Scientist: The surface our minibinder covers is a pair of exposed strand edges and their neighbouring loops, on a fibronectin type III domain-containing protein from a Phycisphaerales bacterium.

The target sequence is MRVIPKTPREQIAFLTIHLPAWAQEPGAIGLSPAEIAGLQELLDAARDLQMRAADARDAARGATASFNDAAGRMRDAAARAVAKIKATAAGDQAVYSAAMIPQPAPGSPVPAPGKPFKPAFTLVGGGCVRLTWKCRNPRGSDGTMYQIERAVGGTREFTHLATVGEKSFTDTTLPRGAAEVEYRVTAIRSTRRGEAAGFVLTFGVDEAQSAAPRLAA

The starting binder is STPRIDFWGRKIAPREYLVTAREFDDDGNEISDPIEAPATDVGGNLRFAFDNDTVFEYAIRDR

A model of the two together, with the target as the first chain:
């Protein structure tokens, strides 16, 4: 049966309650006044740092909320300004050029998606790999999908693994013993395909053991 | 070149390895400090963990 709680928060609460009682007659419970004073100093330090950590978290949340609110107001104002520019232009290309915004084309095709970038690999249990990426997509569509292909052994012979709607994919089918795996991610929107991006993962091993972990020069 | 991450296991004892991960950008530059984790050879697979609930295994033989 555990007397001391598991978490730091609970440990602070435990000592906050118990130290006053232990301080009444420390010798009656086998403690010295110096041990009580030492515990009190550690409790006081832990409580102070707990409070400072909570304050920092609250401040960070407040700053994020203020930023998001300010950015939203800026975006809304910018959208209203663009609407006025379009109304002023009335199809006049010179106004669009002066504002550095694209002139609307009659019946424009859906723009191609962007190239995926900044991959991150996460090794997950069971020998699986989770791949995440970023991608800049055209405005006004949640219809962008990502095709994931894989080539093993440096062959660049890609096979289809999945098409997903999120910028994340977990590969649960990695071949055992593969030294090199290349993933290719392509954004797809309607009939348009973006430029594909490759991401490579390699595995190697040095069986030439150093019996003394020599610490190389 | 292609962005990549390389895992390299160095044997330090009969069934024990140190796995180093190195990440490279599409120009071939290493973009972070290498990360190391201890690993154990379990039946020809190197098994290593980033935390209590996450285990990665890859085969070091029969590639």
């Amino acid at each position: 049966m555990r007397v001391i709680p598991k978490t730091p928060r609970e440990q602070i609460a435990f000592l906050t309650i118990h130290l006053p009682a232990w301080a009444q007659e420390p010798g009656a419970i086998g403690l010295s006044p110096a041990e009580i004073a030492g515990l009190q100093e550690l409790l006081d330090a832990a409580r102070d740092l707990q409070m400072r950590a909570a304050d920092a978290r609250d401040a960070a949340r407040g700053a994020t909320a203020s930023f998001n609110d300010a950015a939203g107001r800026m975006r809304d104002a910018a959208a209203r300004a663009v609407a006025k520019i379009k109304a002023t232009a009335a199809g006049d290309q010179a106004v669009y050029s002066a504002a550095m915004i694209p002139q609307p084309a009659p019946g424009s095709p859906v723009p191609a998606p962007g190239k995926p970038f900044k991959p991150a690999f996460t090794l997950v249990g069971g020998g699986c790999v989770r791949l995440t990426w970023k991608c800049r997509n055209p405005r006004g569509s949640d219809g962008t999908m990502y095709q994931i292909e894989r080539a093993v052994g440096g062959t660049r012979e890609f096979t289809h693994l999945a098409t997903v709607g999120e910028k994340s994919f977990t590969d649960t089918t990695l071949p055992r013993g593969a030294a090199e795996v290349e993933y290719r991610v392509t954004a797809i929107r309607s009939t348009r395909r973006g430029e594909a991006a490759g991401f490579v993962l390699t595995f190697g091993v040095d069986e030439a053991q150093s019996a003394a972990p020599r610490l190389a020069a | 070149s292609t962005p990549r991450i390389d895992f390299w296991g160095r044997k330090i004892a009969p069934r024990e390895y140190l796995v180093t991960a190195r990440e490279f950008d599409d120009d071939g530059n290493e973009i972070s400090d290498p990360i190391e984790a201890p690993a154990t050879d379990v039946g020809g697979n190197l098994r290593f963990a980033f935390d209590n609930d996450t285990v990665f295994e890859y085969a070091i033989r029969d590639r």

Colleague: Each effect comes from comparing modelled interfaces, so structures and outcomes alike are computed rather than measured.

Scientist: Binder Val55, in a loop, makes a backbone hydrogen bond with target Gly125. How does V55K look for binding?

Colleague: Poor; predicted binding deteriorates sharply, with no reliable pose. Lysine could keep that backbone bond, so the contact alone doesn't explain it.

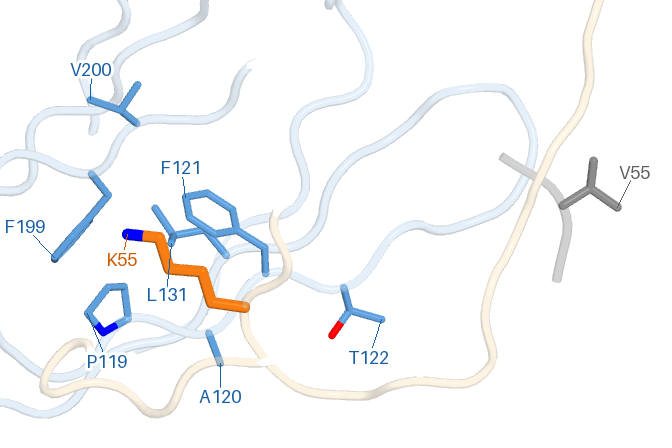
V55K overlaid on the earlier pose near target Phe121 and Thr122, with the old side chain gray, the new orange and target residues blue. The close-ups each come from a single predicted structure, whose polar contacts are dashed; some don't hold up in repeat predictions, and the text doesn't count them.

Scientist: Binder Thr2, in the opening loop, rests against target Gly198, Phe199 and Val200. With T2P, would you call the binder stronger or weaker?

Colleague: Stronger, as predicted, making this the best design so far. Proline keeps Gly198 and Val200, and binder Arg61 gains a salt bridge to target Glu207. The ring may stiffen the approach to the first strand.

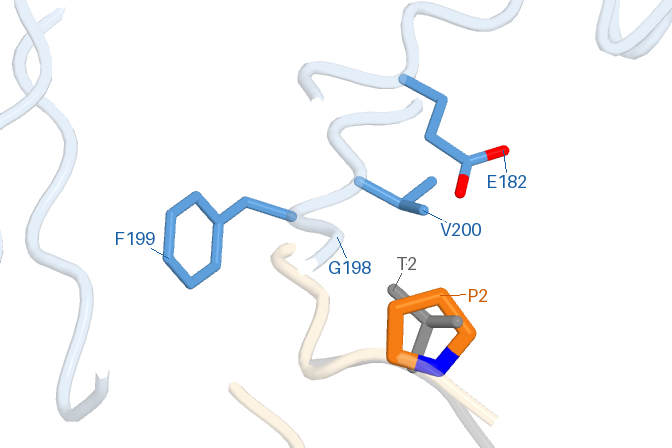
T2P beside target Gly198, Phe199 and Val200.

Scientist: Binder Ile5, in that strand, touches target Phe121 and Leu201 and pairs with the backbone of Val200 and Thr202. Loop residue Arg15 has no lasting contact. Would you expect I5Q with R15D to destabilise the complex?

Colleague: No, it is predicted to be stabilised, and both mutations carry forward. Gln5 keeps Phe121 and the pairing, while binder Glu57 and Tyr58 engage target Leu123. Glutamine may suit a partly exposed edge, but Asp15, though making no steady contact, could also contribute.

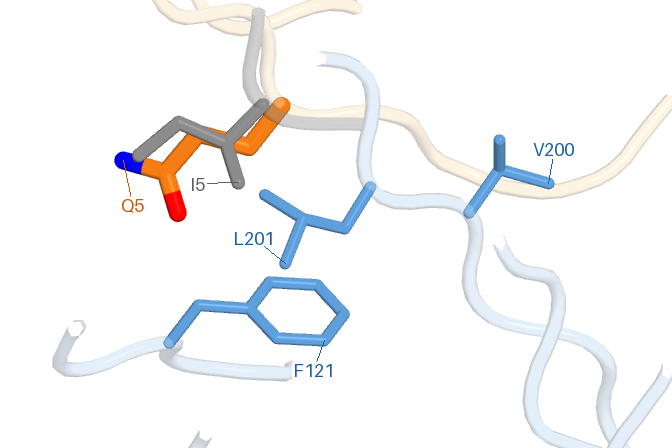
I5Q among target Phe121, Val200 and Leu201.

Scientist: Next along, binder Asp6 hydrogen-bonds to target Thr202. How does D6S alter the interaction?

Colleague: It leaves the predicted interaction about the same, so Asp6 stays. Serine makes that bond too, suggesting the charge is dispensable.

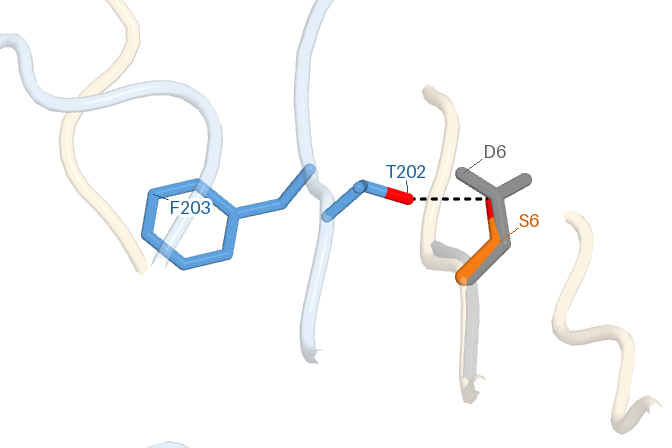
D6S beside target Thr202 and Phe203.

Scientist: In the same strand, binder Arg4 touches target Val200, and Lys11 contacts Asp206, Glu207 and Ser210. Describe the change in predicted affinity from R4M with K11R.

Colleague: It falls steeply, and the binder shifts. Met4 keeps Val200 and adds Leu215, but Arg11 retains only Glu207. Lost backbone bonds at position 11 may matter, though this variant cannot separate the mutations.

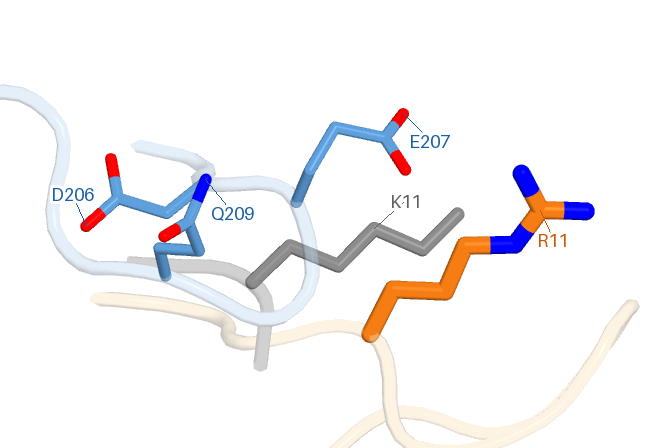
K11R near target Asp206, Glu207 and Gln209.

Scientist: Binder Arg10 hydrogen-bonds to target Ser210, and Leu46, in the fourth strand, grazes Val205. Tighter or looser after R10K with L46A?

Colleague: Much looser in the prediction, with no dependable pose. Lysine offers fewer hydrogen-bonding options and alanine may weaken the binder's core; either could be responsible.

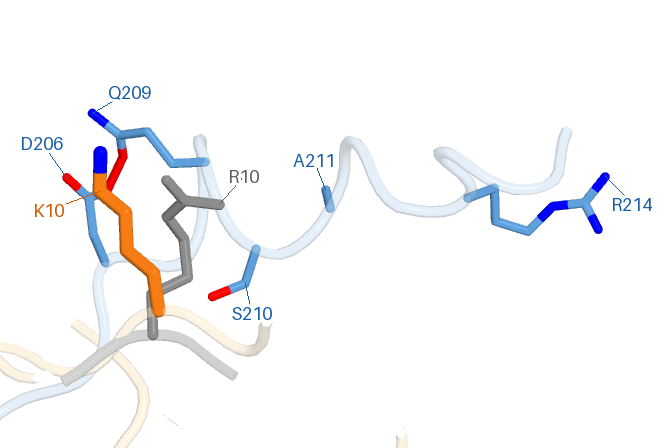
R10K overlaid on the earlier pose near target Asp206, Gln209 and Ser210.

Scientist: Binder loop residues Gly44 and Arg63 only brush target Arg176. How does G44W with R63D look?

Colleague: Poor; predicted binding deteriorates greatly. Neither new residue holds a contact, the pose moves, and binder Glu57 and Tyr58 leave target Leu123. Perhaps the loop needs glycine's flexibility.

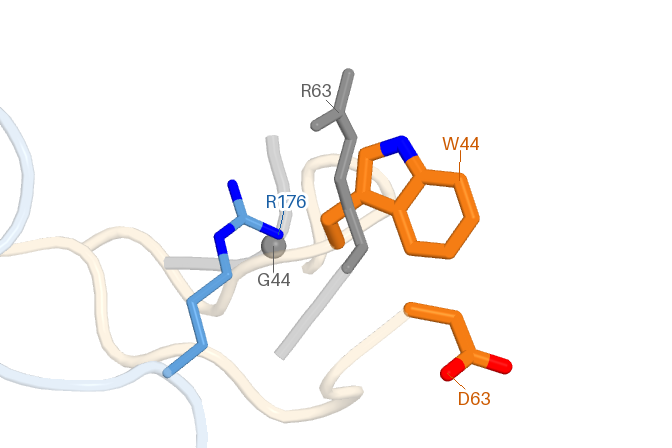
G44W and R63D with target Arg176.

Scientist: Binder Glu57, in the fifth strand, pairs with the backbone of target Leu123 and touches Gly125. Would E57Y make a stronger or weaker binder?

Colleague: Far weaker, by prediction. The binder shifts, Tyr57 lands on target Phe203, and binder Tyr58 loses Leu123, Phe203 and Gly204. The adjacent tyrosines may compete for one patch.

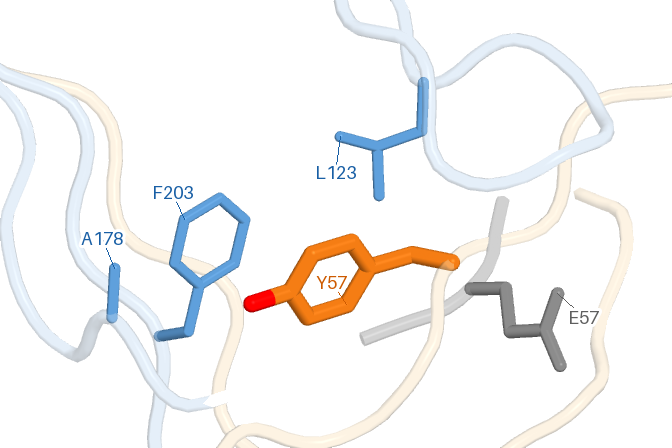
E57Y near target Leu123 and Phe203, with the old binder overlaid on the new pose.

Scientist: Binder Asp6 bonds to target Thr202, Gly9 pairs with Gly204 and Asp206, and Glu57 with Leu123. Would D6H, G9I and E57L together destabilise the complex?

Colleague: Yes, severely in the model. His6 and Ile9 keep their bonds, and Ile9 adds Val205. But the pose shifts, Leu57 loses contact, and binder Tyr17 leaves Val205 and Glu207. Isoleucine might crowd it out, though no mutation is isolated.

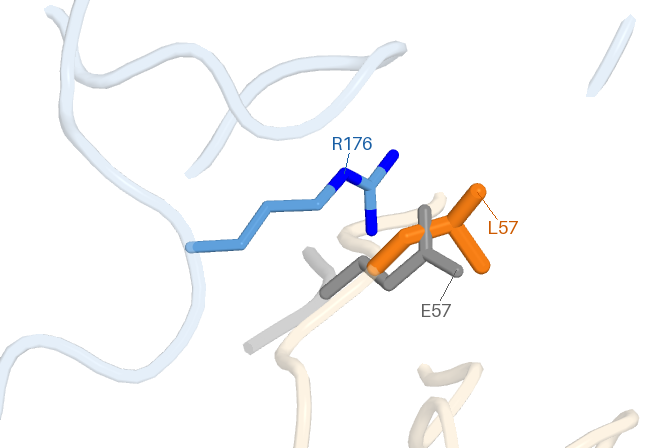
E57L with target Arg176, the old binder overlaid on the new pose.

Scientist: In the first strand, binder Phe7 lies against target Leu123, Leu201 and Phe203, and Ile12 against Pro213. How do F7E and I12V alter the interaction?

Colleague: The predicted interaction is greatly diminished, without a credible pose. Putting a charge in that hydrophobic patch is the likelier cause, although Val12 comes with it.

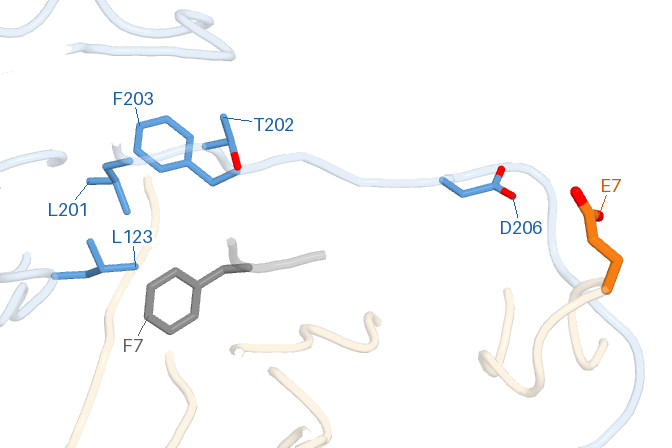
F7E overlaid on the earlier pose among target Leu123, Leu201 and Phe203.

Scientist: Back to binder Arg10, which touches and bonds to target Ser210. What does R10E do to predicted affinity?

Colleague: It falls. Glu10 gives up Ser210 and just grazes Asp206, and binder contacts with Leu123 and Val205 are lost. Arginine's reach may help, and a carboxylate near Asp206 is probably unwelcome.

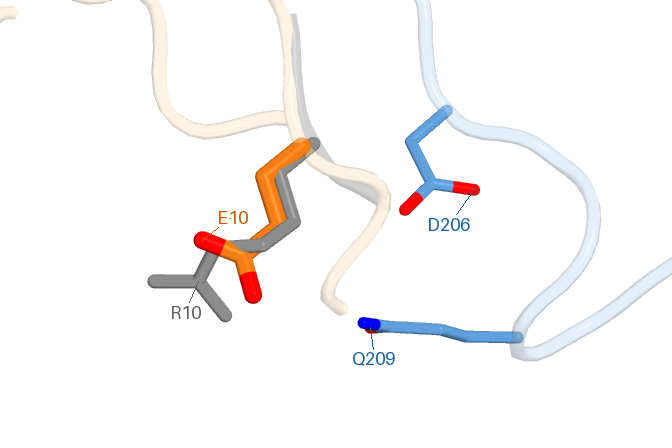
R10E near target Asp206 and Gln209, with the old binder overlaid on the new pose.

Scientist: Binder Gly9 pairs with target Gly204 and Asp206, Glu57 pairs with Leu123, and Tyr58 covers Leu123, Phe203 and Gly204. Tighter or looser after G9A, E57Y and Y58M?

Colleague: Tighter, the prediction says, and this becomes the best design so far. Ala9 keeps its pairing and adds Val205. Tyr57 pairs with Leu123 and Gly125 and touches Val124, while Met58 rests on Leu123. E57Y alone fares badly, so context matters: flexible methionine may let tyrosine settle, though alanine could help too.

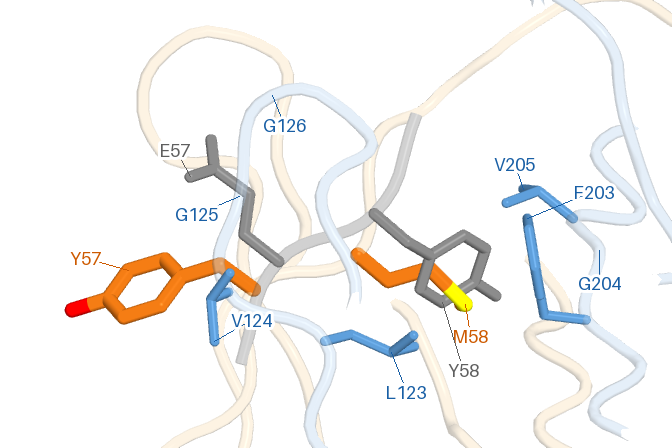
E57Y and Y58M near target Leu123, Val124, Gly125 and Phe203.

Scientist: Binder Gln5 now touches target Phe121 and hydrogen-bonds to its backbone, while Ile12 skims Gln209. How does Q5Y with I12L look?

Colleague: Poor; predicted binding drops a long way. Tyr5 touches Phe121 and Leu201 but loses the bond to Phe121, and Leu12 merely brushes Ser210 and Ala212. Binder Phe7 leaves Leu201, so the new ring may be displacing it.

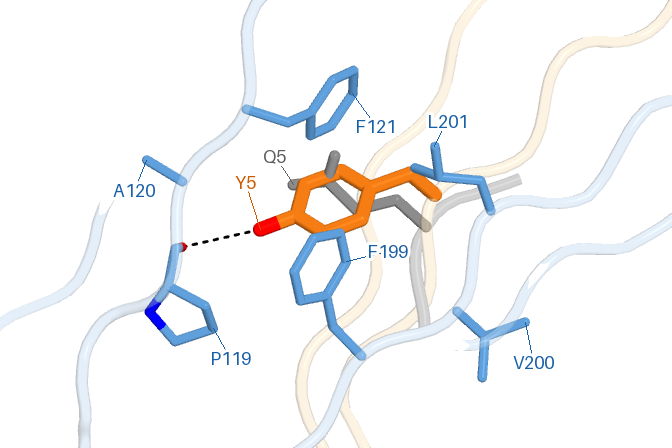
Q5Y near target Phe121, Val200 and Leu201.

Scientist: Take Gln5 on target Phe121 again. Binder Tyr17, in the second strand, touches Val205 and bonds to Glu207, while Arg63 has no stable contact. Stronger or weaker with Q5N, Y17R and R63K?

Colleague: Much weaker in the model, with no trustworthy pose. Asparagine may be too short to reach Phe121's backbone, and arginine may cover Val205 poorly, but the effects are entangled.

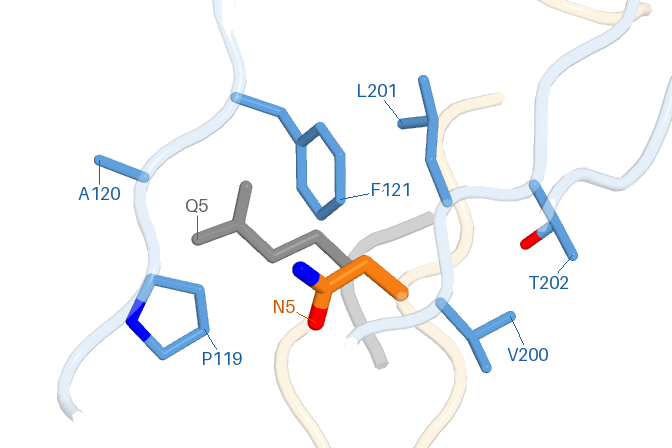
Q5N overlaid on the earlier pose near target Phe121, Val200 and Thr202.

Scientist: Binder Arg4 touches target Val200, and both it and Asp6 bond to Thr202. Would R4M with D6S destabilise the complex?

Colleague: No, it is predicted to be stabilised, and both are kept. Met4 holds Val200 and Ser6 holds Thr202. Binder Trp8 gains Ala179 and a bond to Thr202, although Lys11 and Tyr17 lose their bonds to Glu207. Methionine plausibly suits the nonpolar valine, but D6S, neutral in an earlier background, may contribute here. The result also casts suspicion on K11R in the earlier R4M variant.

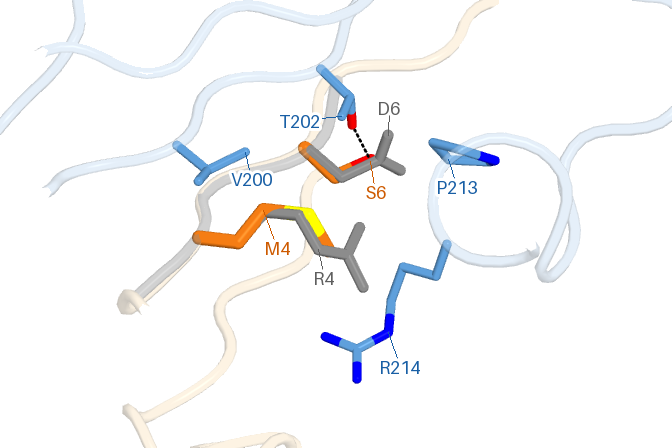
R4M and D6S near target Val200 and Thr202, with the old binder overlaid on the new pose.

Scientist: Binder Asp62, in the tail, scarcely reaches target Arg176. How does D62N alter the interaction?

Colleague: It is essentially unaltered in the prediction, so Asp62 stays. Asn62 touches target Gly177, while binder Trp8 loses Ala179. This charge seems to matter little.

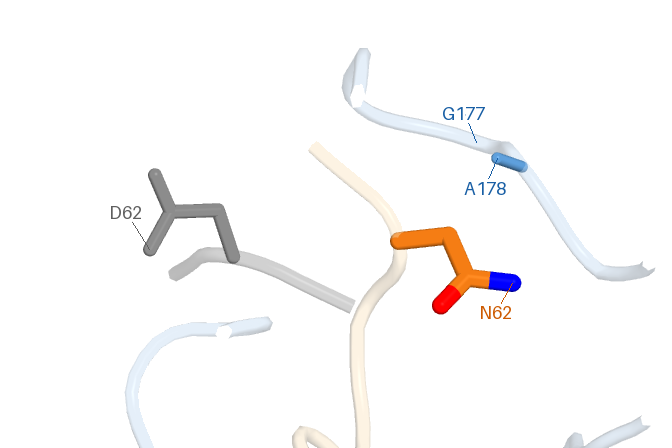
D62N near target Gly177 and Ala178, with the old binder overlaid on the new pose.

Scientist: Which design is best overall?

Colleague: The one carrying T2P, R4M, I5Q, D6S, G9A, R15D, E57Y and Y58M. Its interface is confidently modelled, and it is predicted to bind far better than the start.

Its sequence is SPPMQSFWARKIAPDEYLVTAREFDDDGNEISDPIEAPATDVGGNLRFAFDNDTVFYMAIRDR

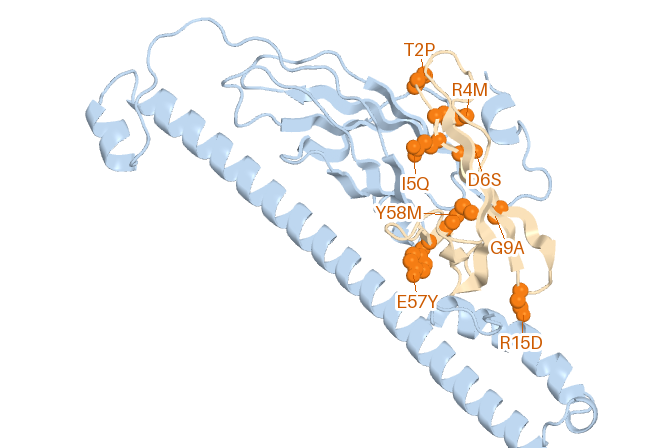
The final complex, with the target pale blue, the binder pale orange and side chains differing from the start as orange spheres.

Scientist: So what does this target want from a binder?

Colleague: The predictions favor backbone pairing along both edges: binder positions 3 to 9 against target Val200 to Asp206, and position 57 against Leu123 and Gly125. They favor hydrophobic cover, with Phe7 and Met58 over the Leu123, Leu201 and Phe203 patch, Pro2 and Met4 on Val200, and Trp8, small Ala9 and Tyr17 around Val205. Polar side chains fit at Gln5, reaching Phe121's backbone, and Ser6, reaching Thr202.

They disfavor lysine at 55, glutamate at 10 and tyrosines at both 57 and 58. Less certainly, since other mutations accompany them, they argue against charge at 7, bulk at 9 or 44, and tyrosine or asparagine at 5.